# Substitutions in a minibinder against archaeal ribonuclease P protein component 1

The target was ribonuclease P protein component 1 from Archaea: MDMKHHSWLGRTLNVIDSSDVSLIGMKGLVLDETRETIVISHDEQTKTLGKQAIRFTVDDSKVINGSLVRQRAEDRINRNYKEDAE

The starting design was a 91-residue minibinder: SKKERIKYKKARVKVIQLVRAKSDKDRKEVEKIMDDFIKTGDSKKFLSKLFNVLGDELGKAKKTLIKMFKKMSKKGARRYVRRLKRILFNQ

Predicted starting complex, target first:
Amino acid sequence: MDMKHHSWLGRTLNVIDSSDVSLIGMKGLVLDETRETIVISHDEQTKTLGKQAIRFTVDDSKVINGSLVRQRAEDRINRNYKEDAE
Amino acid sequence: SKKERIKYKKARVKVIQLVRAKSDKDRKEVEKIMDDFIKTGDSKKFLSKLFNVLGDELGKAKKTLIKMFKKMSKKGARRYVRRLKRILFNQ
């Protein structure tokens, strides 16, 4: 399942890898997305994650490289978006 | 405030989760309710119809949504609903 071009809001994000080792394994409900960040809720705590710093899944998806999705959600969800593999 | 903005984001997520759990018929009804609001700007009618479809599982999100729409300009509210429609229906 590839979630790269779908909305992540209200889905569970899981950090698989990060340059900040304290983030690895962090899991939370996506509350918001900006060009550069994702805001998640981990129970009673709100965390703002930099996209560039993480590789993650959304609802057990294929791993997404956060550095490659640094765009507004509206632009990423557009069906005309092309990946590097053209 | 920052705390209040977080409450609005959580209320939005609650709407998204509840709509995703509804039947195709109910999801189509929500889309129609959003389209009608975008055309008319009638926030009271929009919220009333949305709450009827989503029911009491909205909980505290009902009050949060009412407060949020009272504070928004008409243009801001239309923009908000257009974005929410895109999130729900992959426009």

Binder helix 1 lay across target strand residues G10, R11, L29, L31, D32 and T46, and met the target's loop residue L9. Binder helix 5 also reached that leucine, along with E74 on a target helix. All structures and binding changes here were computed, not measured. Each round started from the best design so far, called the parent.

## Round 1: R83H

Binder R83, on helix 5, formed a salt bridge with target E74. R83H versus the parent was roughly a tie in predicted binding, and the parent stayed. Histidine made no lasting target contact, while binder Q17 picked up target L29. The salt bridge appeared dispensable.

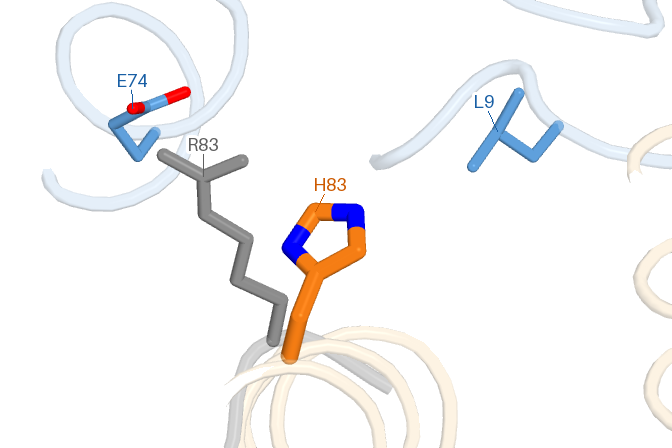
R83H beside target L9 and E74, with the old side chain gray, the new one orange and target residues blue. Dashes in these pictures mark polar contacts in a single prediction; the text counts only contacts that most of the models share.

## Round 2: I6T and R20A

On helix 1, binder I6 rested against target T46, while R20 hydrogen-bonded to the target L9 backbone and lay against target R11 despite their like charges. For this variant, the interface was predicted to bind far worse. It could not be placed reliably on the target, so neither substitution could be singled out.

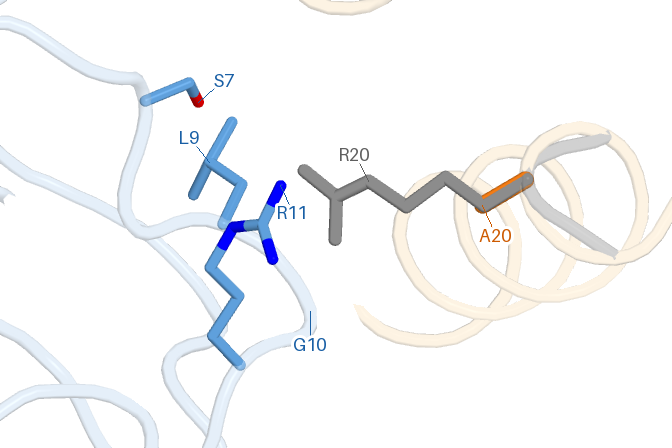
R20A, overlaid on the parent's pose, near target S7, L9, G10 and R11.

## Round 3: R12V and R86S

Binder R12, on helix 1, hydrogen-bonded to the target L31 backbone and paired with target D32; R86, on helix 5, touched target E74. Built from the parent, this variant was the weaker binder in the model. Neither new residue held a contact, and binder I87 lost target L9. The shorter side chains probably lacked reach, though their effects were not separated.

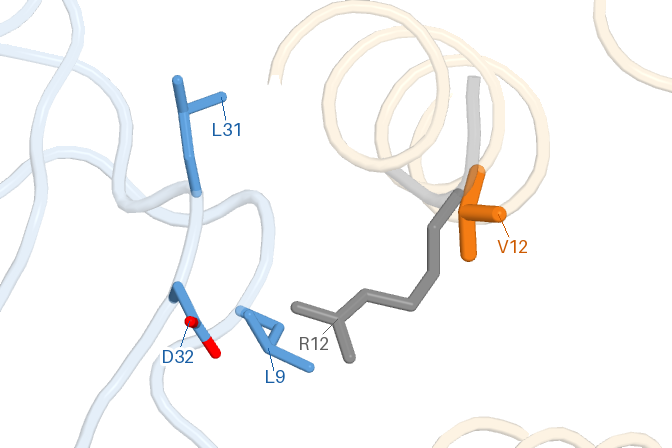
R12V with target L9, L31 and D32.

## Round 4: I16F and Q17F

On helix 1, binder I16 touched target L9, and Q17 hydrogen-bonded to the target G10 backbone. From what the model said, the pair likely diminished binding greatly. No trustworthy bound arrangement emerged. Two rings may have crowded this surface, and a phenylalanine side chain cannot supply glutamine's hydrogen bond.

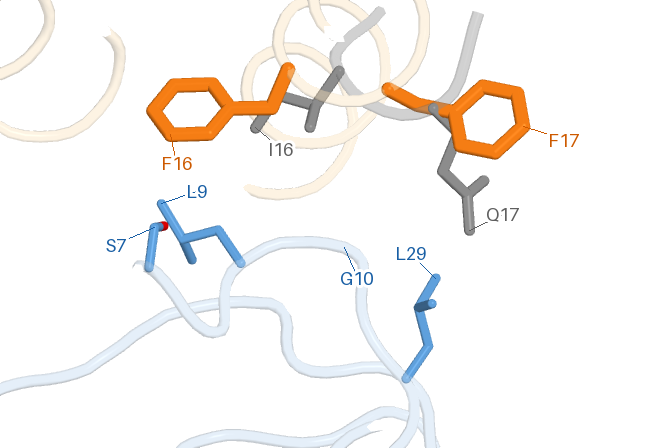
I16F and Q17F with target S7, L9, G10 and L29.

## Round 5: R83V and I87V

Both substitutions fell on helix 5, where binder R83 paired with target E74 and I87 touched target L9. Predicted binding stayed about level, so the parent remained. V83 made no steady contact, while V87 touched target S7 and L9. Again the E74 salt bridge looked optional, and valine seemed large enough at position 87.

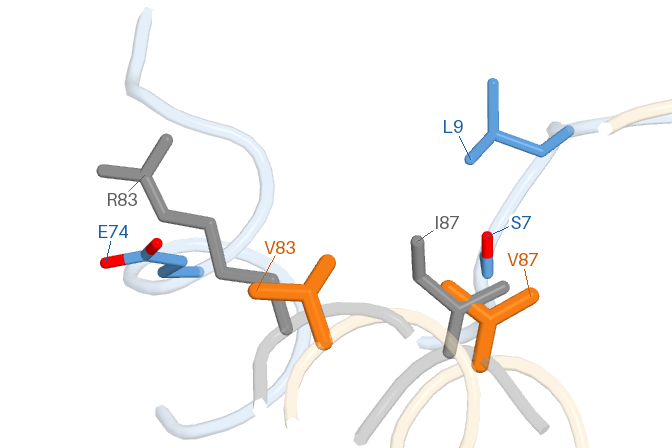
R83V and I87V with target S7, L9 and E74.

## Round 6: R20M

Methionine replaced the binder arginine that bonded to the target L9 backbone and leaned on target R11. In R20M versus the parent, the predicted advantage went to the parent by a wide margin. The variant's placement was uncertain. Methionine is long and flexible but has no side-chain hydrogen-bond donor, suggesting that arginine's polar tip mattered.

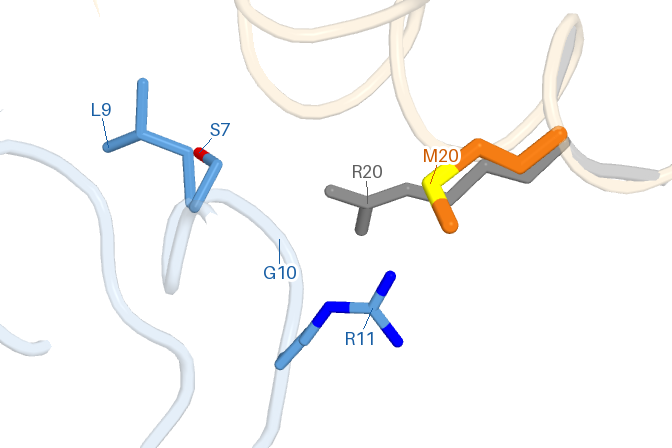
R20M, overlaid on the parent's pose, near target S7, L9, G10 and R11.

## Round 7: R20Q

Glutamine put a neutral amide in place of the same binder arginine, next to target L9 and R11. For the R20Q variant, the modelled interface bound far worse. Q20 only grazed target R11, and the backbone bond was gone. Glutamine can donate hydrogen bonds, so arginine's reach or charged head was probably needed too.

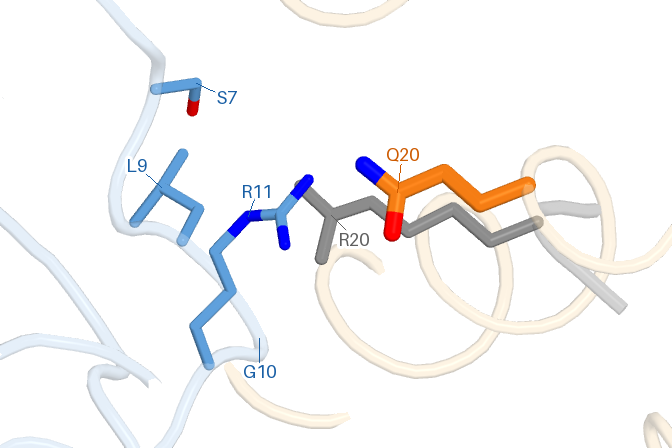
R20Q with target S7, L9, G10 and R11.

## Round 8: K9L

Binder K9, on helix 1, lay against target D32 and formed a salt bridge with it. Built from the still unchanged parent, K9L was the stronger predicted binder and became the new parent. The leucine stayed against target D32, and binder R5 gained a salt bridge to that aspartate. Leucine may have supplied a helix-friendly packing surface while its neighbour took over the charge pairing.

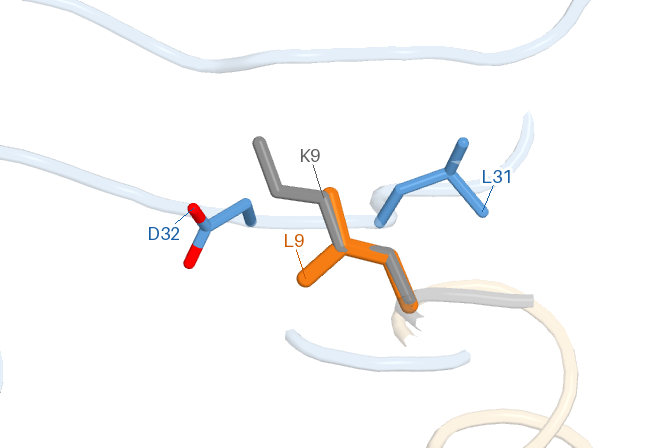
K9L with target L31 and D32.

## Round 9: E31K and I87Q

Binder E31, on helix 2, had no lasting target contact; I87 touched target L9. According to the model, the pair likely enhanced binding, and both were carried forward. Q87 touched target S7 and L9 and hydrogen-bonded to S7, while binder N90 reached target I77. K31 stayed out of contact. The new hydrogen bond was a plausible cause, but an indirect effect of the charge reversal remained possible.

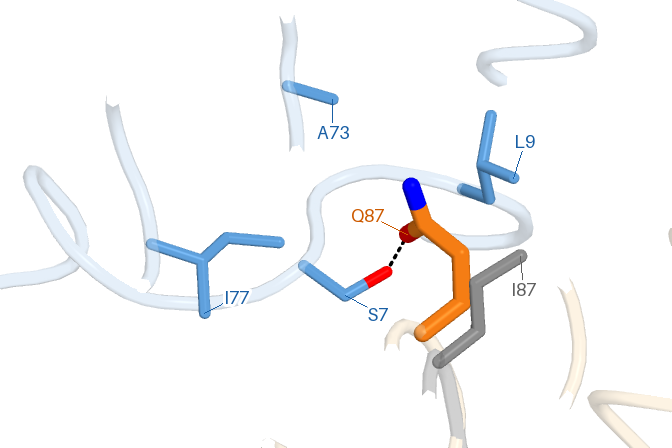
I87Q with target S7, L9, A73 and I77.

## Round 10: L18A

Binder L18 sat on helix 1 without steadily touching the target. With L18A, expected binding stayed put, as did the parent. Alanine made no contact either, and binder N90 lost target I77, suggesting that this contact contributed little.

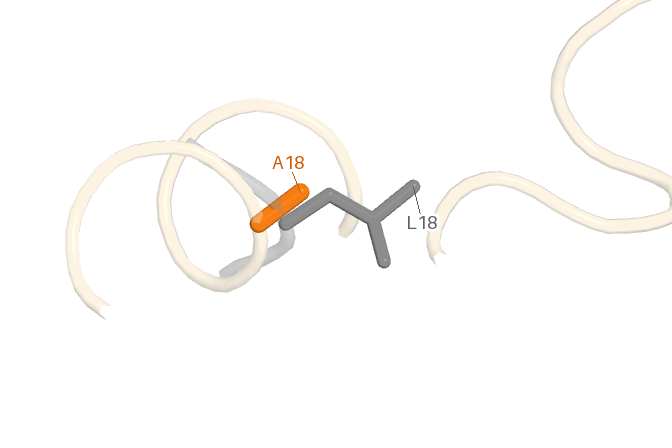
L18A, with no target residue close enough to be drawn.

## Round 11: E29I and R86L

Binder E29, on helix 2, had no regular target partner, while R86 rested on target E74. Against the parent, the predicted advantage went to the variant, and both substitutions were kept. L86 nestled against target E74, I77 and Y81; I29 made no steady contact. Binder R79 also gained a salt bridge with target E83, and binder R82 met target Y81. Leucine probably suited the nonpolar surfaces of I77 and Y81, although it was not tested apart from E29I.

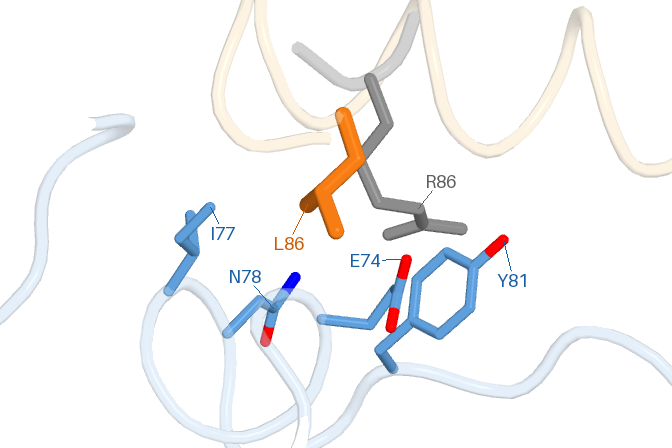
R86L with target E74, I77, N78 and Y81.

## Round 12: L9F and R83Y

Binder L9 touched target D32. Binder R83 now paired with target E74 and E83, close to the like-charged target R72. For this variant, the interface was predicted to bind about the same, and the parent was retained.

F9 touched target L31 and D32. Y83 met target A73 and E74 and made a backbone hydrogen bond with target Y81, as binder Q87 did with target S7. However, binder R79 and R82 lost target E83 and Y81, respectively, so gains and losses may have cancelled.

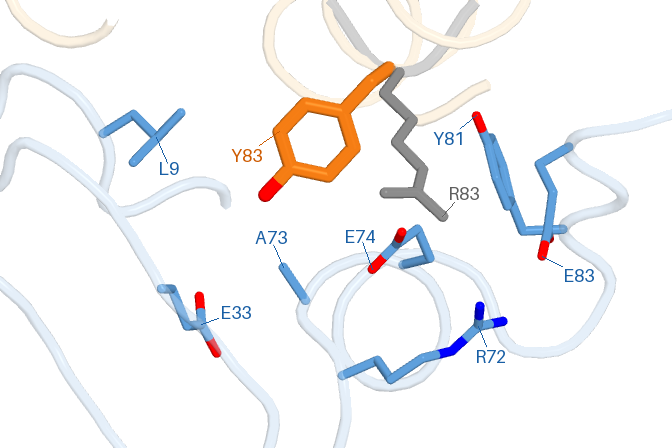
R83Y with target residues including R72, A73, E74, Y81 and E83.

## Round 13: R20I and R79A

Binder R20 by now hydrogen-bonded to target S7 as well as the L9 backbone; R79, on helix 5, paired with target E83. The variant made from this parent was by far the weaker predicted binder. I20 held no contact, and A79 only brushed target E83. Given the earlier single substitutions, losing R20 was probably enough to explain the drop.

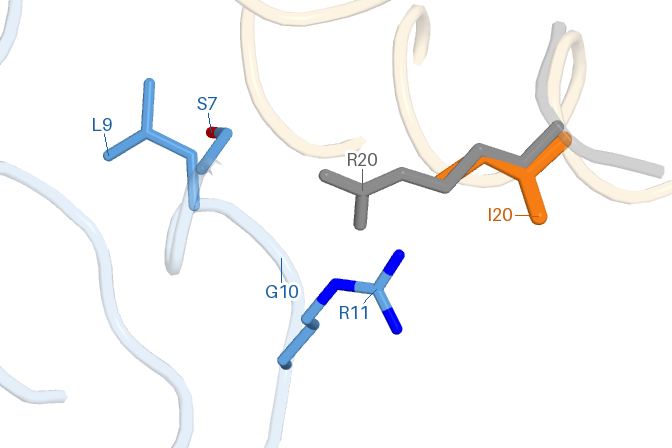
R20I with target S7, L9, G10 and R11.

## Round 14: R12Y and L86A

Binder R12 touched target L9 and bonded to target L31 and D32, while L86 covered target E74, I77 and Y81. The model indicated that the pair likely diminished binding sharply. Y12 kept only target L9, and A86 scarcely reached target E74. Binder V13 also lost target G10 and L29, and binder R79 no longer lay snugly against target E83. Both helices seemed to loosen, but each substitution's share was unresolved.

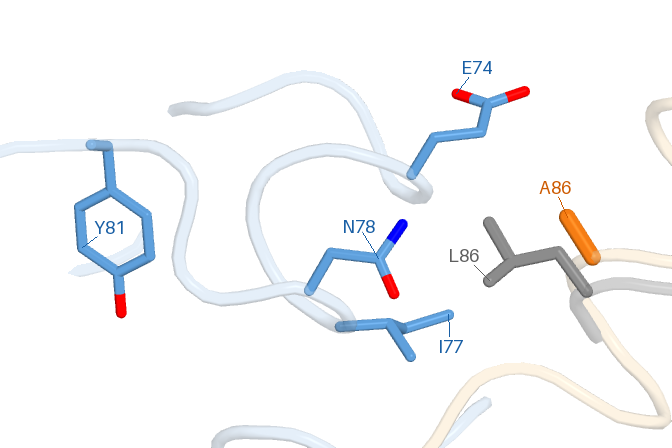
L86A with target E74, I77, N78 and Y81.

## Round 15: K10L

Binder K10, on helix 1, lay against target L31. With K10L, computed binding held about steady, and the substitution was not kept. Leucine made the same contact, suggesting that lysine had contributed through its hydrocarbon stem more than its charge.

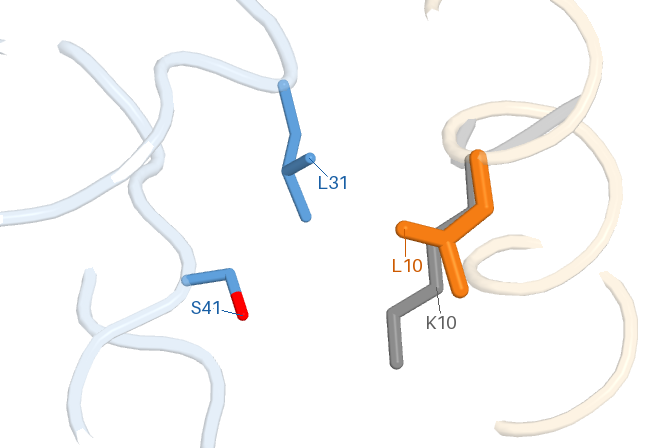
K10L with target L31 and S41.

## Round 16: R79E and N90H

Binder R79 formed a salt bridge with target E83, and N90, in a binder loop, touched target I77. Variant versus parent was a predicted tie, leaving the parent in place. H90 kept the I77 contact. E79 sat against the like-charged target E83 but hydrogen-bonded to target Y81. Binder R82 gained hydrogen bonds to target Y81 and the K82 backbone, and touched target D84. These additions may have offset the lost salt bridge.

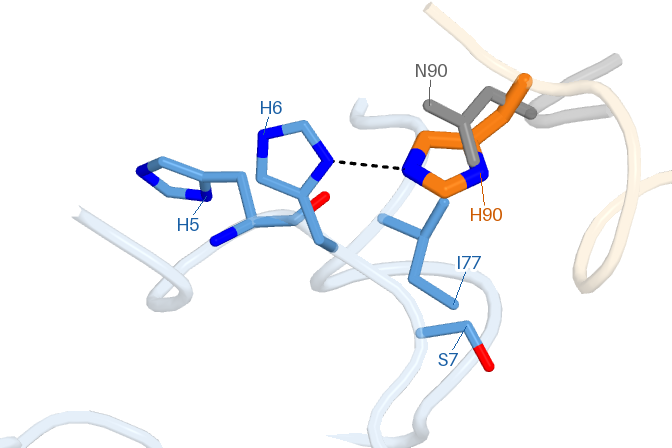
N90H with target H5, H6, S7 and I77.

## The resulting design

The best design was the one from round 11: SKKERIKYLKARVKVIQLVRAKSDKDRKIVKKIMDDFIKTGDSKKFLSKLFNVLGDELGKAKKTLIKMFKKMSKKGARRYVRRLKLQLFNQ

It carried K9L, E29I, E31K, R86L and I87Q. Its interface was confidently modelled, and its predicted binding was far better than the starting design's.

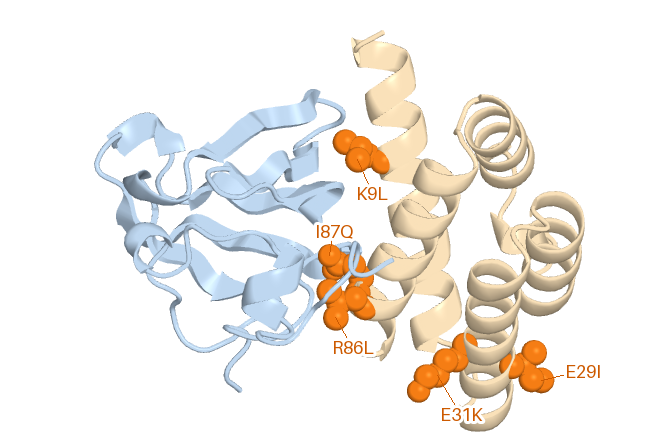
The final complex, with the target pale blue, the binder pale orange and side chains that differ from the start as orange spheres.

## What this target wants from a binder

On helix 1, the predictions most clearly favored arginine at binder position 20, reaching target S7 and the L9 backbone. Every variant that replaced it fared far worse, even though replacement removed a like charge beside target R11. They also favored binder R12 against target L31 and D32, although it was only changed in pairs. Between those arginines, the best design kept nonpolar V13 and I16 against target leucines, and Q17 bonded to the target G10 backbone. Leucine was preferred to lysine at binder position 9.

On helix 5, the predictions favored leucine at 86 against target I77 and Y81, and glutamine at 87 bonding to target S7, with the caveat that each arrived alongside a helix 2 substitution. Binder positions 10, 18, 79, 83 and 90 tolerated what was tried, and the salt bridges to target E74 and E83 appeared replaceable.

The predictions argued against replacing binder R20, putting phenylalanine at both 16 and 17, or giving up R12 while shrinking the side chain at 86.